The starting design is a 116-residue nanobody that finds no convincing position on its target, a DUF465 domain-containing protein from Pseudomonadota. Every structure and binding outcome here is computed, and none is measured.

Target sequence: MKQLLKALRARHALVANKIDDEQRRPQPDGFRVRSLKKIKLRLKEQIAFLERSETTRTTPATDRFRPFGRQLSTIR

Starting design: QLQLVESGGGLVQAGGSLRLSCTASGSVENMGWFRQGPGKEREFVAYIFVIEGETYYADSVKGRFTISRDNAKNTLYLQMNSLKSEDTAVYYCAAWEAYSGPRLVWGKGTRVTVSS

Predicted complex (target, then binder):
């Protein structure tokens, strides 16, 4: 998962640069900036999700809900 | 709900090639390939950002593997060339579901065995 986090962080920085570049143009495209900001937010959410998953892997607690499944069941 | 189906695994001799496929049942933002070798943790292989097509590779596969997609078929590919015995693993497709909270969805995997 470390290399995926690295890729997501690199992409987040790239999108931030694209927003900055567009805002420096004589007539910035407001729809493009808004679209890029949505992408940047989604990347931040994905990064945060994976960072939380790395932390919870060391916790001894039983997890009734997992990001990867609907049911974790000992009944089945 | 998003489902991912991998195919294309099999037995191949070292130095050989395989192409893996992963078809998504719904809209995805980003997709990637992961693998799990015998007695090892699941590791990153390659990743593609669906909208802009930017790609990233693990150092161990760079130059040998190529990730790509076919938008019309909603299908992700992994072209694996110059295969080595250390590439033996179950290969998993993973994707972020579009238009929902951050949820990483996994396929069931396809087995690749590289014999020497």
């Amino acid at each position: 998962m470390k290399q995926l986090l690295k890729a997501l962080r690199a992409r987040h920085a790239l999108v931030a640069n694209k927003i900055d570049d567009e805002q420096r143009r004589p007539q910035p495209d407001g729809f493009r900036v808004r679209s890029l900001k949505k992408i940047k937010l989604r990347l931040k959410e994905q990064i945060a999700f994976l960072e939380r998953s790395e932390t919870t892997r060391t916790t001894p607690a039983t997890d009734r809900f997992r990001p990867f499944g609907r049911q974790l069941s000992t009944i089945r | 709900q998003l489902q991912l189906v991998e195919s294309g695994g099999g037995l191949v001799q070292a130095g050989g090639s395989l192409r893996l496929s992963c078809t998504a049942s719904g809209s995805v933002e980003n997709m990637g390939w992961f693998r799990q070798g015998p007695g090892k943790e699941r590791e990153f292989v390659a990743y593609i950002f669906v909208i802009e097509g930017e790609t990233y590779y693990a150092d161990s596969v760079k130059g040998r593997f190529t990730i790509s997609r076919d938008n019309a078929k909603n299908t992700l590919y992994l072209q694996m060339n110059s295969l080595k015995s250390e590439d033996t693993a179950v290969y998993y497709c993973a994707a972020w579901e579009a238009y929902s909270g951050p949820r990483l969805v996994w396929g069931k995997g396809t087995r690749v065995t590289v014999s020497s």

Numbering runs sequentially along each chain, without an antibody scheme. Each round changes the best binder so far, called the reference.

Round 1 makes E29D, shortening a glutamate that has no dependable partner. Is the target predicted to be bound more firmly?

Yes, far more firmly, and this becomes the reference. D29 forms a salt bridge with target R42 and a hydrogen bond with target Q46, one helical turn apart. The shorter side chain probably fits where glutamate sits awkwardly.

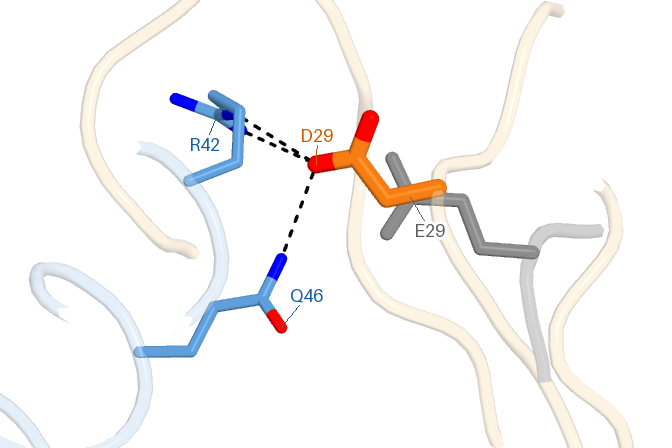
E29D beside target R42 and Q46, with the old side chain gray, the new one orange and target residues blue. Each close-up shows one of several predicted models, with close polar atoms joined by dashes; the description keeps to bonds found in a majority of the models.

Round 2 makes D29E/E52V. D29 holds target R42 and Q46, while E52 pairs with target K18 and R32. Would this help or hurt the modelled interaction?

Hurt, badly, leaving no reliable pose. Valine cannot form salt bridges, but restoring E29 could explain the loss by itself.

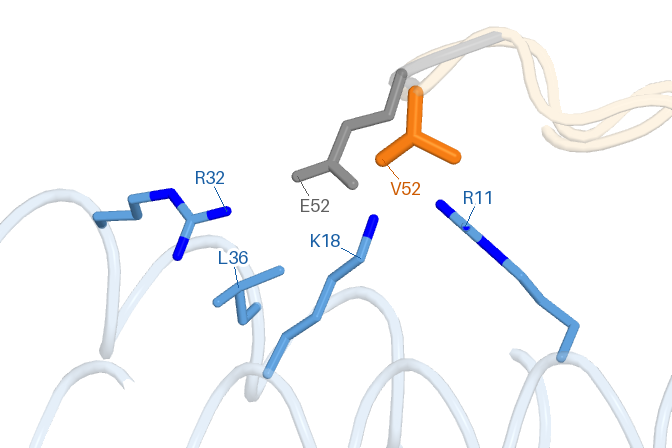
E52V laid onto the earlier pose, near target R11, K18, R32 and L36.

Round 3 makes E52D/S100R. E52 reaches target K18 and R32, and S100 has a backbone hydrogen bond with target R42. Is the binder expected to attach better?

No, far less well. R100 keeps that bond, but D52 pairs with target R11 instead, and the pose shifts. Aspartate may be too short to reach K18, though neither change is tested alone.

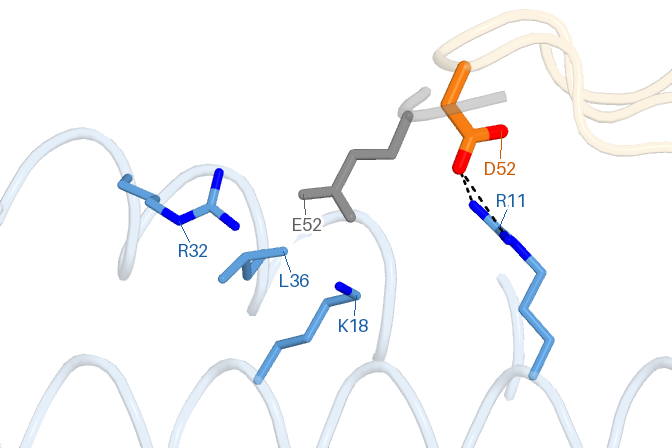
E52D with target R11, K18, R32 and L36.

Round 4 makes I51F/P102W. I51 touches target I39 and has a backbone hydrogen bond with target R11, while P102 rests against target E45, Q46 and F49. Does this damage the predicted interface?

Yes, severely. The binder shifts, F51 finds no lasting contact, and W102 keeps only E45. Both rings may be too bulky for their sites.

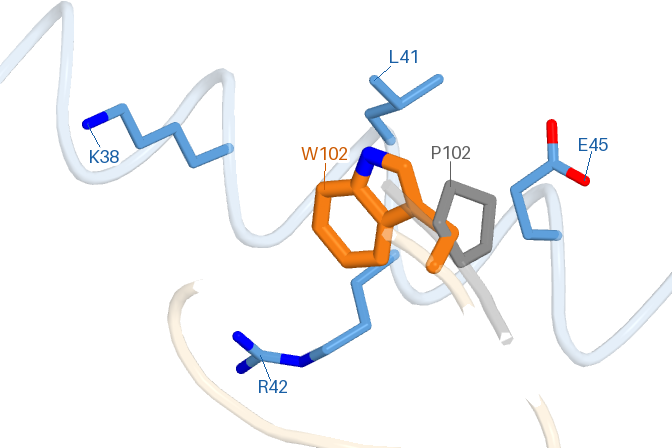
P102W near target K38, L41, R42 and E45, with the old binder laid onto the new pose.

Round 5 makes D29W, replacing the polar partner of target R42 and Q46. Does it compromise computed binding?

Yes, greatly. W29 lies against both residues without the salt bridge or hydrogen bond. The pose moves, parting binder I51 from target R11 and I39, and binder E52 from target K18. The large ring probably pushes the binder out of register.

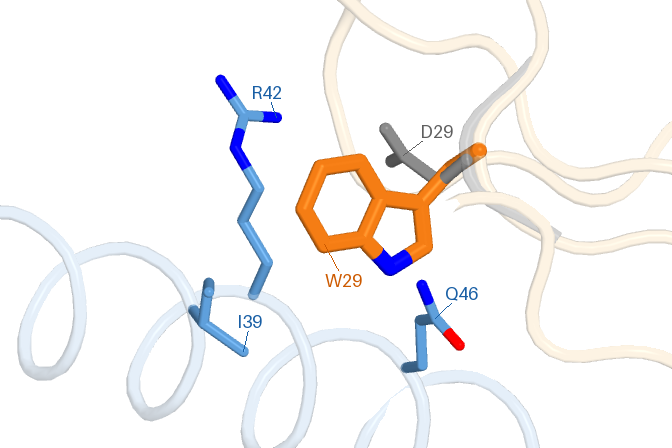
D29W near target I39, R42 and Q46, with the old binder laid onto the new pose.

Round 6 makes E97D/P102I. E97 has a backbone hydrogen bond with target R42, and P102 meets target E45, Q46 and F49. Does this help or hurt in the prediction?

It hurts. D97 keeps its bond, but I102 touches only E45, and the shifted binder loses contact with target I39 and L43. Proline's compact ring may be what is missing, although E97D could contribute.

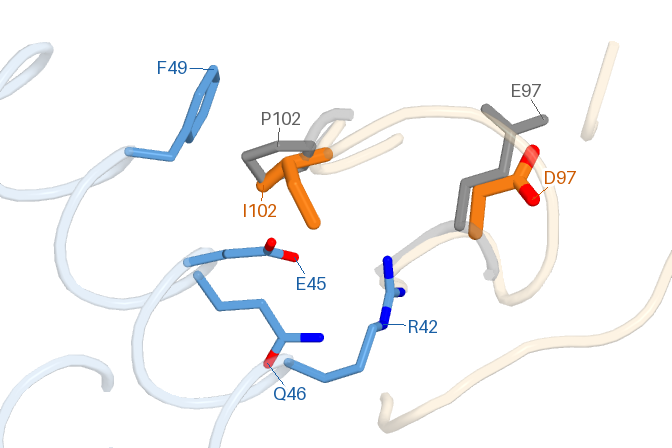
E97D/P102I with target R42, E45, Q46 and F49.

Round 7 makes P102Y alone, at that same patch of target E45, Q46 and F49. Is a firmer hold predicted?

No, a weaker one. Y102 moves along the helix to target L41, R42 and E45, and binder I51 loses its contacts. This single change suggests that proline's shape or rigidity helps seat the whole binder.

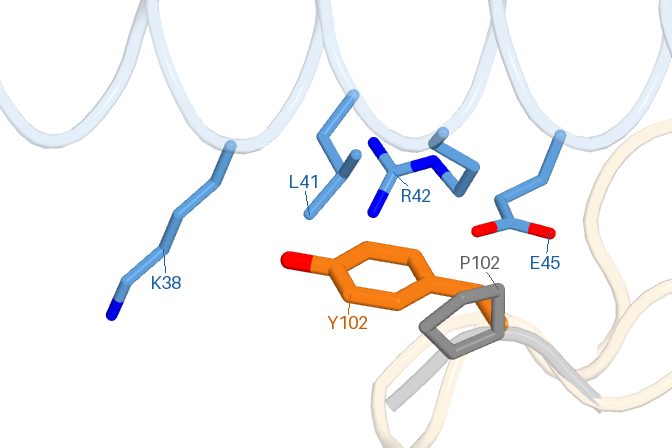
P102Y near target K38, L41, R42 and E45, with the old binder laid onto the new pose.

Round 8 makes F49W, enlarging a binder ring nestled among target A7, L8, R11 and L43. Would it help or hurt the modelled interaction?

Hurt, by a wide margin. W49 loses A7, while binder F34 leaves target M1 and binder F44 leaves target L4. The site appears too tight to take tryptophan without disturbing other contacts.

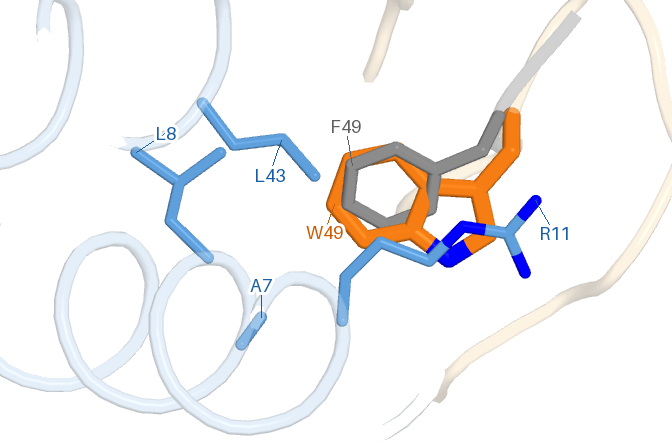
F49W with target A7, L8, R11 and L43.

Round 9 makes I51W/P102M. I51 contacts target R11 and I39, and P102 covers target E45, Q46 and F49. Is the binder expected to attach better?

No, much less well. In a shifted pose, W51 has no stable partner and M102 lands on target L41. As in round 4, larger residues seem to fit poorly, but their effects cannot be separated.

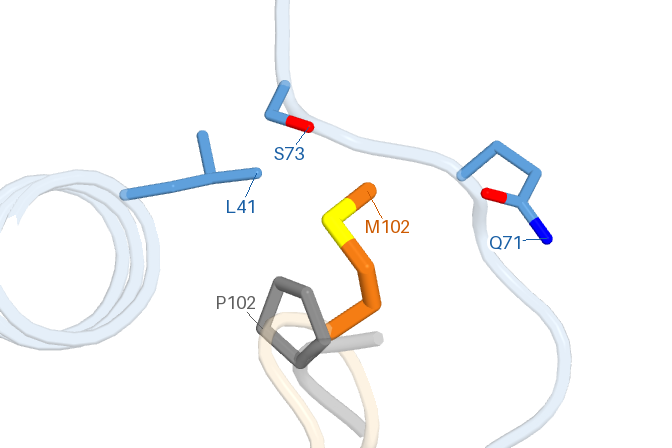
P102M near target L41, Q71 and S73, with the old binder laid onto the new pose.

Round 10 makes N30P/F49L. N30 hydrogen-bonds to target Q46, and binder F49 sits among target A7, L8, R11 and L43. Is the interface predicted to suffer?

Yes, heavily, and no trustworthy pose remains. Proline lacks the side-chain amide that bonds to Q46, and leucine lacks a broad aromatic face. Either loss could be responsible.

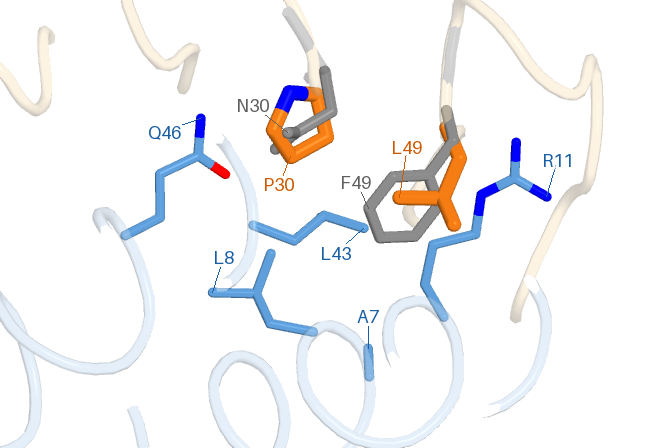
N30P/F49L laid onto the earlier pose, near target A7, L8, R11, L43 and Q46.

Round 11 makes D29Y/P102S, replacing residues that together touch target R42, E45, Q46 and F49. Does this compromise computed binding?

Yes, greatly, and the binder's placement becomes uncertain. Losing both a charge and a rigid ring plausibly loosens its grip on this helix.

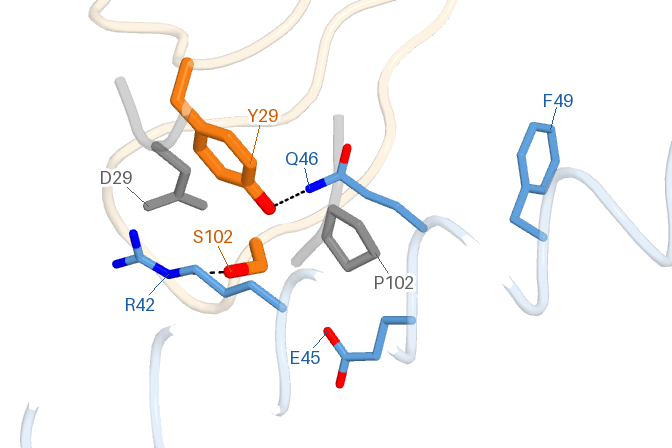
D29Y/P102S with target R42, E45, Q46 and F49.

Round 12 makes D29Q/N30Q. Both old residues hydrogen-bond to target Q46, and D29 also pairs with target R42. Does this help or hurt predicted binding?

Neither, really, so the reference stays. Q30 keeps the bond to Q46, while Q29 has no consistent partner. Binder E52 gains contact with target R11, but binder I51 loses its contacts. These shifts do not explain the tie, which suggests that the R42 salt bridge is not always essential.

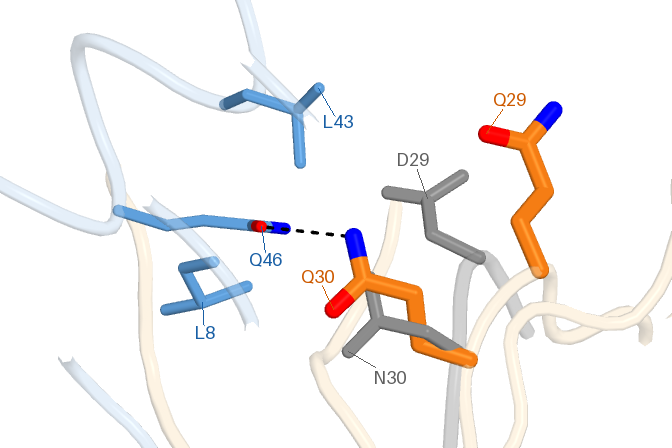
D29Q/N30Q near target L8, L43 and Q46, with the old binder laid onto the new pose.

Round 13 makes E54M/G101R. E54 lies against target R11 and L14 and forms a salt bridge with R11, while G101 has no regular partner. Is the target predicted to be held more firmly?

Yes, and both changes carry forward. M54 touches R11 without a salt bridge, R101 makes no lasting contact, and binder P102 loses target Q46. Methionine may suit the nonpolar stem of R11, but the contacts do not account for the gain.

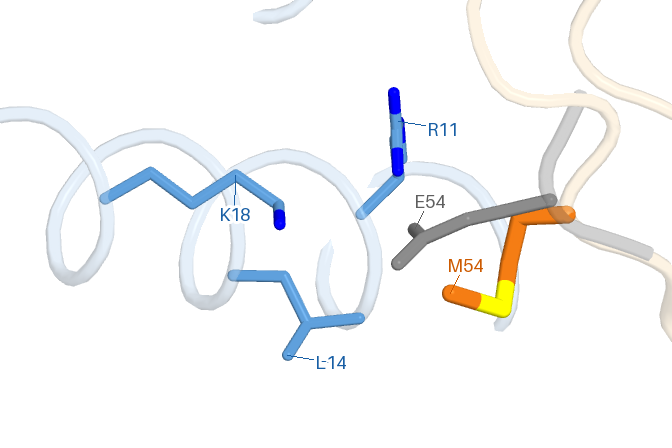
E54M with target R11, L14 and K18.

Round 14 makes F49Y, adding a hydroxyl to the binder ring among target A7, L8, R11 and L43. Would it help or hurt the modelled interaction?

Hurt, sharply, with no credible pose left. This snug, largely nonpolar site probably offers the hydroxyl neither room nor a suitable partner.

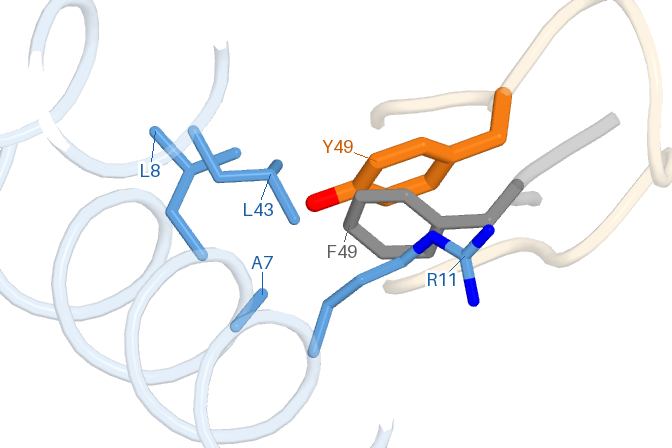
F49Y with target A7, L8, R11 and L43.

Round 15 makes Y47W/W96F. Y47 touches target L4, and W96 lies against target Q46, F49 and L50. Is the binder expected to attach better?

Yes, and this becomes the reference. Both new rings keep the same partners, while binder M54, P102 and L104 pick up target L14, Q46 and M1, respectively. Resizing the rings may let the surfaces settle together, though neither change can take sole credit.

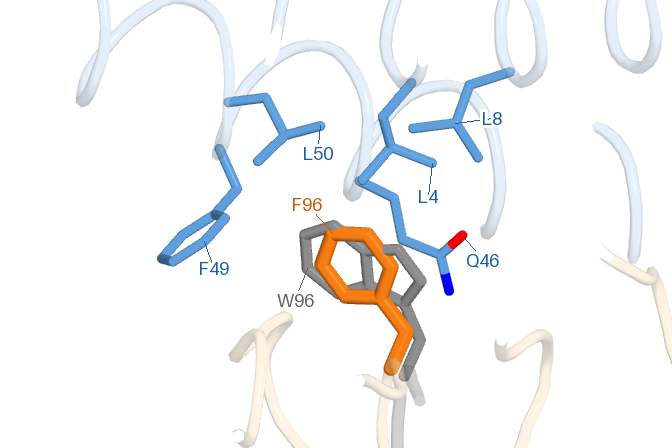
W96F with target L4, L8, Q46, F49 and L50.

Round 16 makes F49I/P102Y. Binder F49 meets target A7, L8, R11 and L43, and P102 meets target E45, Q46 and F49. Does this damage the predicted interface?

Yes, severely. I49 only grazes target L8, and Y102 just brushes target E45 and F49. A new salt bridge from binder R101 to target E45 apparently cannot offset the lost packing.

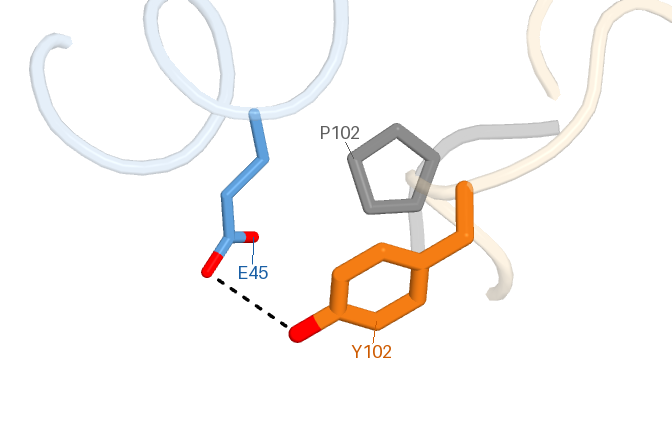
P102Y near target E45, with the old binder laid onto the new pose.

The best design overall comes from round 15. It carries E29D/Y47W/E54M/W96F/G101R, has a confidently modelled interface, and is predicted to bind far better than the start.

Final design: QLQLVESGGGLVQAGGSLRLSCTASGSVDNMGWFRQGPGKEREFVAWIFVIEGMTYYADSVKGRFTISRDNAKNTLYLQMNSLKSEDTAVYYCAAFEAYSRPRLVWGKGTRVTVSS

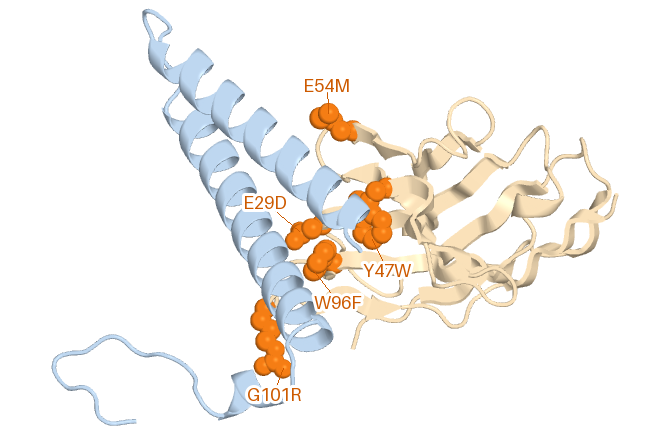
The final complex, with the target pale blue, the binder pale orange and side chains that differ from the start as orange spheres.

The predictions favor a closely fitted nonpolar surface with well-placed polar contacts. Binder position 49 wants phenylalanine against target A7, L8, R11 and L43. Position 102 prefers proline against target E45, Q46 and F49, and isoleucine appears to suit position 51 beside target I39. Binder W47 and F96, covering target L4, F49 and L50, are favored as a pair, as are binder M54 and R101.

Among the polar contacts, the favored binder offers D29 to target R42 and Q46, an amide at 30 to Q46, and E52 to target R11 and K18. Glutamines at 29 and 30 together are tolerated. The predictions argue against glutamate or aromatics at 29, a larger or more polar ring at 49, and tyrosine at 102. On evidence from combined changes only, they also discourage aliphatic residues at 49, aromatics at 51, shorter residues at 52 and the other replacements tried for P102.